Interviewer: The target is the immunity protein Imm1 from Planctomycetota: MKIDDLSGSAETDDAAQIANRLRTIRVDRYGAFHISGDRDLPYISAHFNGDIAYIHYFTADDHPGFHPTDMAPPGCPDDVHFLNTDGSEAGAIDMPASTLVDAETAIHAILEFAATGDMPQSIQWFEL

The starting design is a 64-residue minibinder: MRRRRFTRREFERIRFLLRVIYFAFAFFDRLRRGGATSNEIRLARKQFRHAIRALRYIRRFLRR

The predicted pose of the binder on its target:
Amino acid sequence: MKIDDLSGSAETDDAAQIANRLRTIRVDRYGAFHISGDRDLPYISAHFNGDIAYIHYFTADDHPGFHPTDMAPPGCPDDVHFLNTDGSEAGAIDMPASTLVDAETAIHAILEFAATGDMPQSIQWFEL
Amino acid sequence: MRRRRFTRREFERIRFLLRVIYFAFAFFDRLRRGGATSNEIRLARKQFRHAIRALRYIRRFLRR
């Protein structure tokens, strides 16, 4: 698996290494990651704000992918703010809670993807 | 039928994808102004492809 983030690119199948990057490579509380195999597809795009994440799973060039549904963590605000990939306010956005998961759920899903190369089964996916 | 009405679900899909597109293009526009690290450029390319996929869907969807 290949993981791209602000600290660089890592090619690894080590679950501990992947999870450590996902938890620690942040600007303040914000993180951004691209996780893929050897091919351009499939991949997960993941963004973090502290303990909340949004993830977008893409399978094919002509398909808009999948996002989580009905998995928002308890007490999640109606909208959660995400900074851009470099942690800047340029183009920051708010994502609705209905599309979000807690960060550890996102990390678990990414580890499933890294181990199997397939759609994570722990996520309730909404097909776009 | 000649006219298609968007369901609430379809409309929310479009809104989600537009957010994804805006997010990626705003980052790309920031990097265009200079000072980007090689890691930022690598991520921006990944996000740009992501946004292009979302945009292709929206264009195809709006045509029908």

How does it sit?

Designer: Two helices lie across the target's strands and loops. The first brings aromatic side chains, while the second offers mostly polar and charged ones. Every structure and binding outcome here is computed, not measured.

Interviewer: Binder R30 forms a salt bridge with target D86, and Y57 rests on target P64. Does R30V+Y57D improve the fit?

Designer: No, predicted binding worsens sharply, with no reliable placement. Losing either the charge pair or the ring against proline could be responsible.

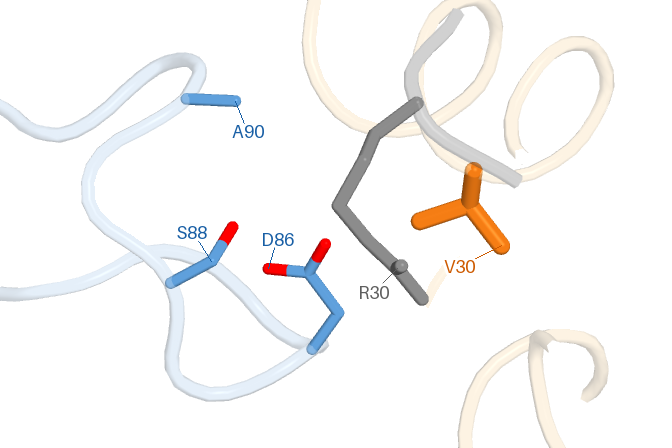
R30V near target D86 and A90, with the old side chain gray, the new one orange and target residues blue. These views use one predicted model apiece and draw its polar contacts as dashes; a bond that most other predictions lack is treated as absent in the text.

Interviewer: R9 touches target F126, and F16 nestles among target H56, H67, M95, T99 and L128. What is the effect of R9W+F16S?

Designer: Strongly negative in the prediction, and the pose is uncertain. Little serine probably leaves that pocket unfilled, though tryptophan may contribute.

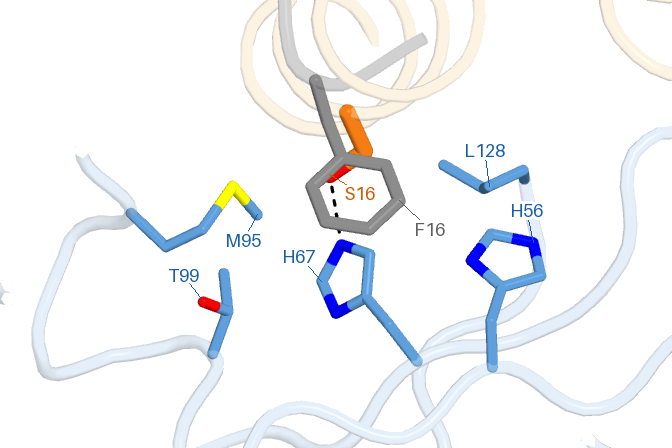
F16S among target H56, H67, M95, T99 and L128.

Interviewer: Q47 hydrogen-bonds to target H47, and R49 pairs with target D40. Is Q47R+R49P better or worse than the parent, the best design so far?

Designer: Much worse, as modelled, with no dependable pose. Proline may disrupt the helix, and arginine may crowd glutamine's site.

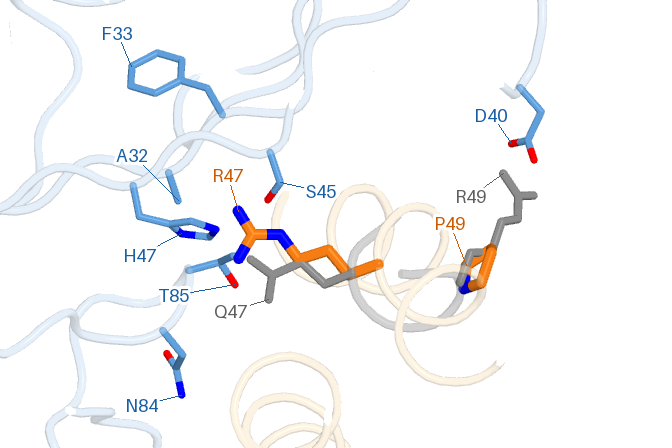
Q47R+R49P near target D40 and H47.

Interviewer: L17 touches target P64. R53 engages target D40, L41, Y43, F58 and D61. Your verdict on L17R+R53K?

Designer: A major predicted hindrance, leaving the placement unresolved. Lysine keeps the charge, so I suspect the arginine introduced at a hydrophobic contact.

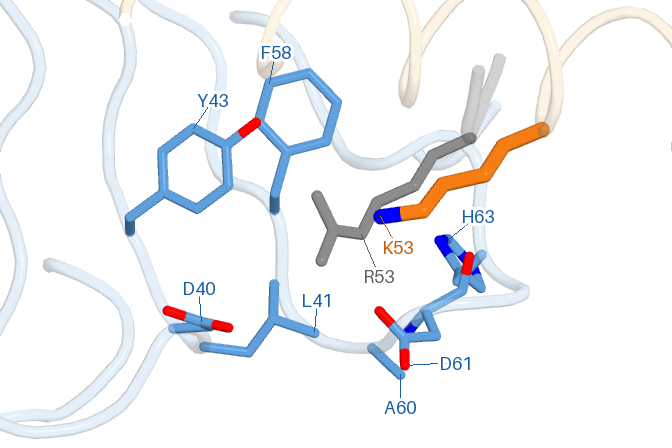
R53K near target D40, Y43, F58 and D61.

Interviewer: With F16 in its pocket and Y57 on target P64, does F16N+Y57F improve complementarity?

Designer: No, computed binding falls steeply and no credible pose emerges. Small, polar asparagine seems ill suited to the pocket, but tyrosine's lost hydroxyl could matter too.

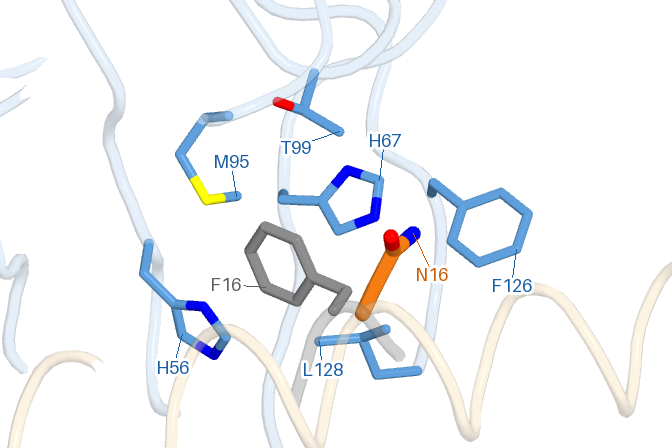
F16N near target H56, H67, M95 and L128.

Interviewer: R9 leans on target F126, while E12 has no lasting partner. Is R9I+E12H positive, negative or null?

Designer: Positive for predicted affinity, so this candidate becomes the parent. I9 only grazes F126, but H12 lies against it and hydrogen-bonds to target H67. Histidine's ring plausibly serves both neighbours, though neither change is isolated.

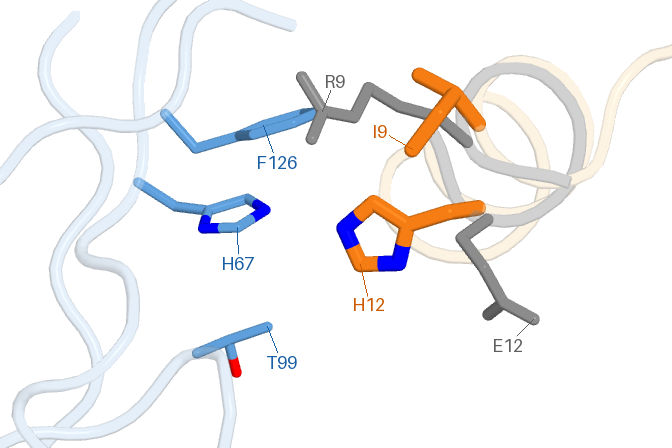
R9I+E12H near target H67 and F126.

Interviewer: R19 touches target I93 and M95 and bonds to D94's backbone. N39 bonds to the backbone of target L6 and S7. Where does R19N+N39S leave binding?

Designer: Better, by prediction, and both changes carry forward. N19 keeps arginine's contacts, while S39 bonds to target S7 and G8. Shorter polar groups may reach these backbones with less flexibility to lose.

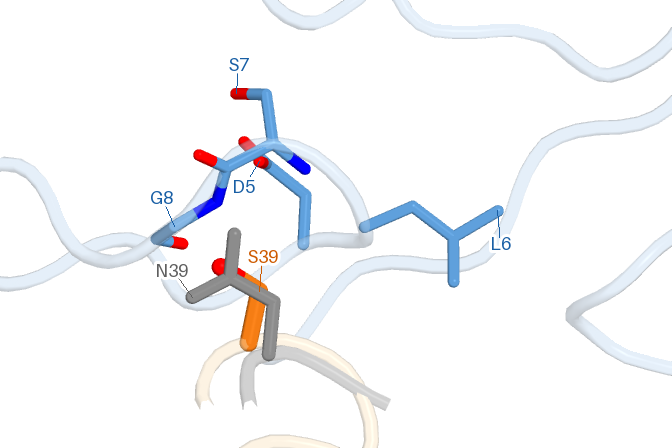
N39S beside target L6, S7 and G8.

Interviewer: L43 sits against target D4, D5, L6 and T85, and Y57 against P64. Does L43M+Y57F help or hinder?

Designer: It greatly hinders modelled binding. M43 trades target L6 for A32 and F33, while F57 keeps P64. Binder S39 loses its bond to S7, so methionine may unsettle that corner.

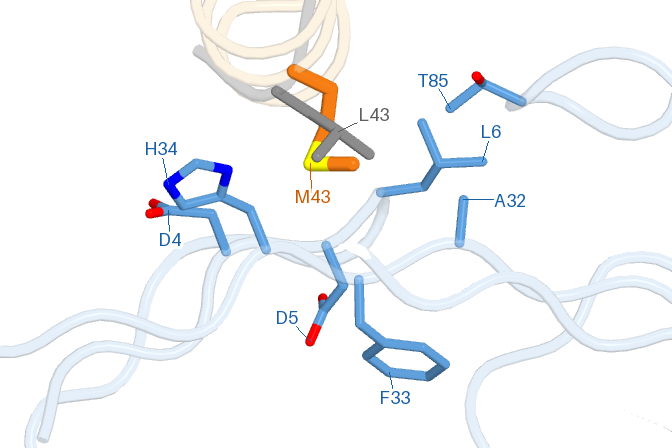
L43M near target L6, A32, F33 and T85.

Interviewer: F16 fills its pocket, and F23 contacts target H47, N84, T85 and I93. Is the fit improved by F16L+F23N?

Designer: No, binding is predicted to be far weaker. L16 retains only target H67 and M95. N23 hydrogen-bonds to target N84 and G91, which apparently cannot make up for the lost aromatic packing.

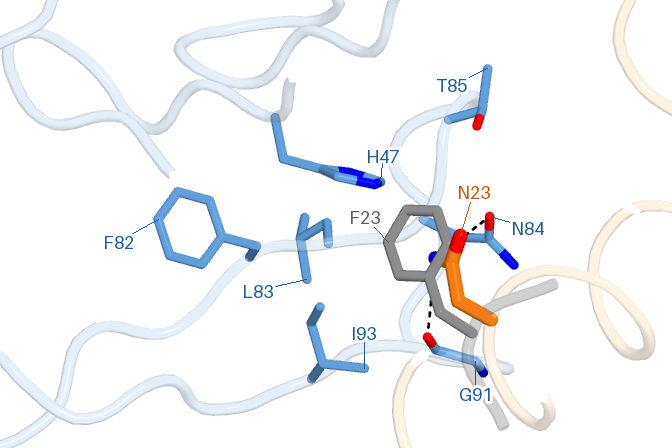
F23N near target H47, N84, G91 and I93.

Interviewer: S39 holds the backbone of target S7 and G8, and Y57 covers P64. What effect has S39Q+Y57F?

Designer: A large negative one on computed affinity. Q39 bonds to target D5 and G8, and binder L43 and Q47 lose target T85. Glutamine may be too long, but Y57F appears in three poor candidates and remains suspect despite keeping P64.

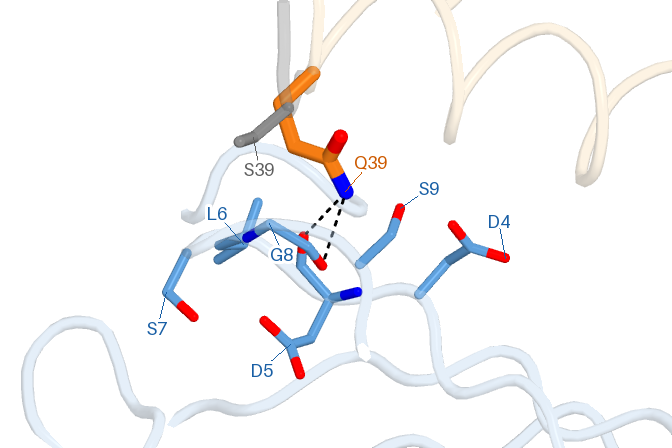
S39Q beside target D5, S7 and G8.

Interviewer: N19 meets target I93, D94 and M95, and Y22 lies over target G91 and I93. Tell me how N19R+Y22D compares with the parent.

Designer: It is expected to bind far worse. R19 keeps only M95, and D22 finds no steady partner. The starting design accommodates R19, so I suspect the missing tyrosine ring.

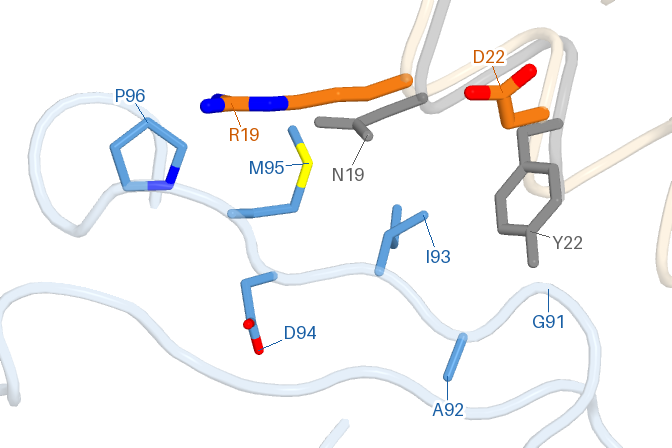
N19R+Y22D near target G91, I93, D94 and M95.

Interviewer: R53 touches target L41 and F58 and pairs with D61, while R56 has no regular contact. Help, hindrance or neither for R53K+R56L?

Designer: A severe hindrance in the model. K53 pairs with target D40 and D61, and L56 stays unengaged. Removing positive charge near an acidic loop might hurt, but the contacts don't clearly explain this.

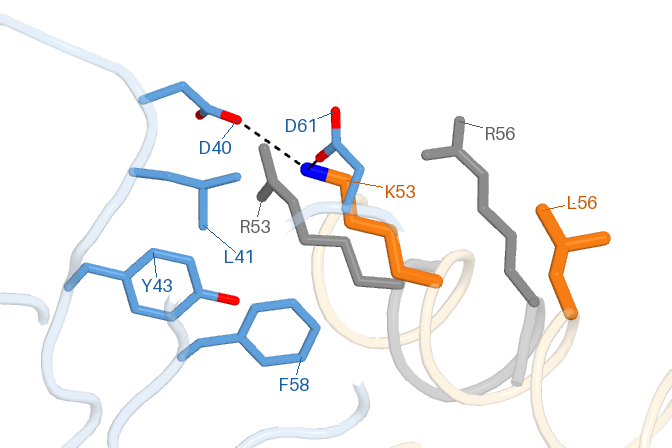
R53K+R56L near target D40, F58 and D61.

Interviewer: K46 pairs with target D4 and touches H34. H50 contacts target Y43, S45, H56 and F58. Does K46H+H50D improve complementarity?

Designer: Yes, predicted binding improves, making this the parent. H46 hydrogen-bonds to D4 and keeps H34. D50 releases H56 and bonds to Y43 and S45, while binder V20 now reaches H56. A compact carboxylate probably suits those two hydroxyls, though the credit belongs to the pair.

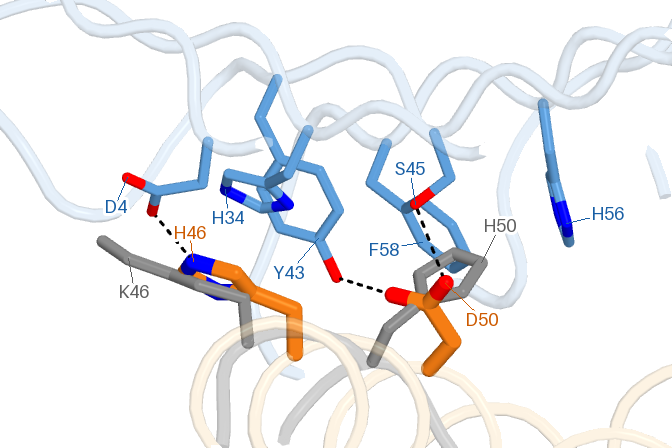
K46H+H50D near target D4, H34, Y43 and S45.

Interviewer: L17 rests on target P64, and R49 just brushes target Y43. Which way does L17I+R49F move affinity?

Designer: Steeply down, in the prediction. I17 hardly reaches P64, F49 gains nothing, and binder R53 and R56 each lose an interaction with target D61. Isoleucine's branching may fit poorly, or the lost charge may matter.

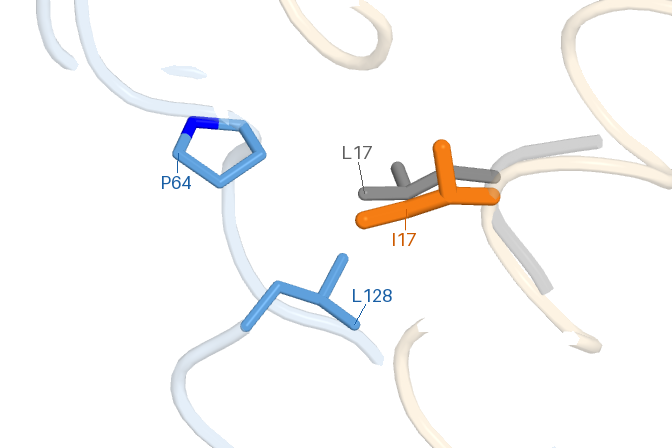
L17I near target P64 and L128.

Interviewer: F16's pocket now includes target Y54, and R53 engages target L41, Y43, F58 and D61. Is F16Y+R53K better or worse?

Designer: Neither; modelled binding looks about equal, and the parent stays. Y16 loses Y54 and H56 but keeps the rest, suggesting an aromatic ring suffices. K53 holds Y43, F58 and D61, without the salt bridge.

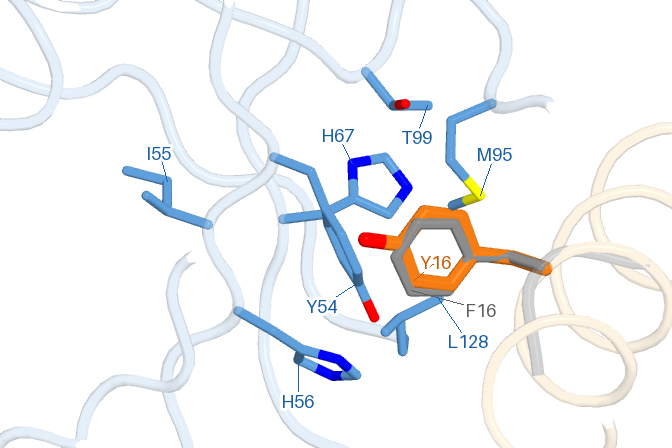
F16Y near target Y54, H56, H67 and M95.

Interviewer: F23 touches target H47, F82, L83, N84 and I93, and R53 is as before. Your verdict on F23M+R53K?

Designer: Little predicted difference, so the parent stands. M23 keeps H47, N84 and I93, probably through hydrophobic bulk, and K53 again keeps Y43, F58 and D61. Lysine seems tolerable here, casting suspicion on its earlier companions, L17R and R56L.

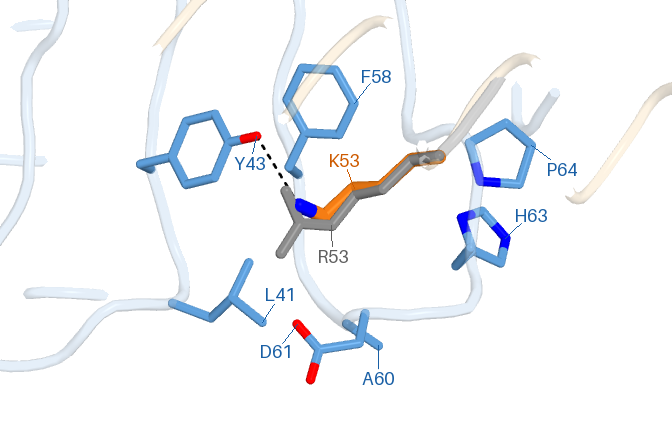
R53K near target Y43, F58 and D61.

Interviewer: Which design comes out best?

Designer: The one carrying R9I+E12H+R19N+N39S+K46H+H50D, predicted to bind far better than the start: MRRRRFTRIEFHRIRFLLNVIYFAFAFFDRLRRGGATSSEIRLARHQFRDAIRALRYIRRFLRR

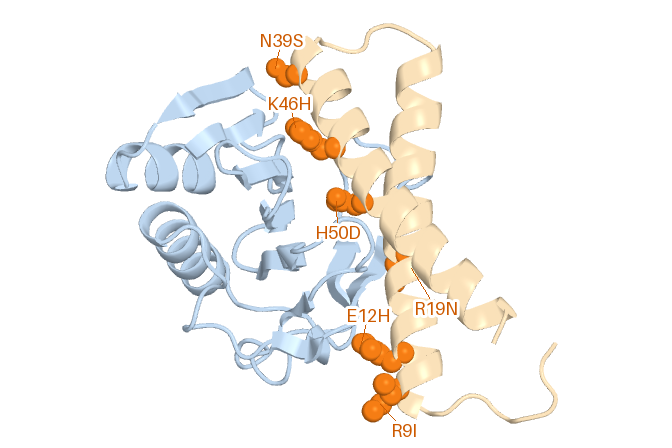
The final complex, with the target pale blue, the binder pale orange and changed side chains as orange spheres.

Interviewer: What does this target want?

Designer: Changes come in pairs, so single preferences are inferences. On the first helix, the predictions favor an aromatic ring at 16 by target H67, M95 and L128, hydrophobic bulk at 23, and tyrosine at 22 over target I93. They also favor H12 beside target H67 and F126, and short polar residues at 19 and 39 for the target's backbone.

On the second helix, they favor L43, H46 by target D4, D50 facing target Y43 and S45, and positive charge at 53 and perhaps 56 near target D61. L17 and Y57 flanking target P64 look worth keeping. The predictions discourage small polar replacements for the aromatic anchors, a longer side chain at 39, proline within the helix, and stripping arginines near the target's aspartates.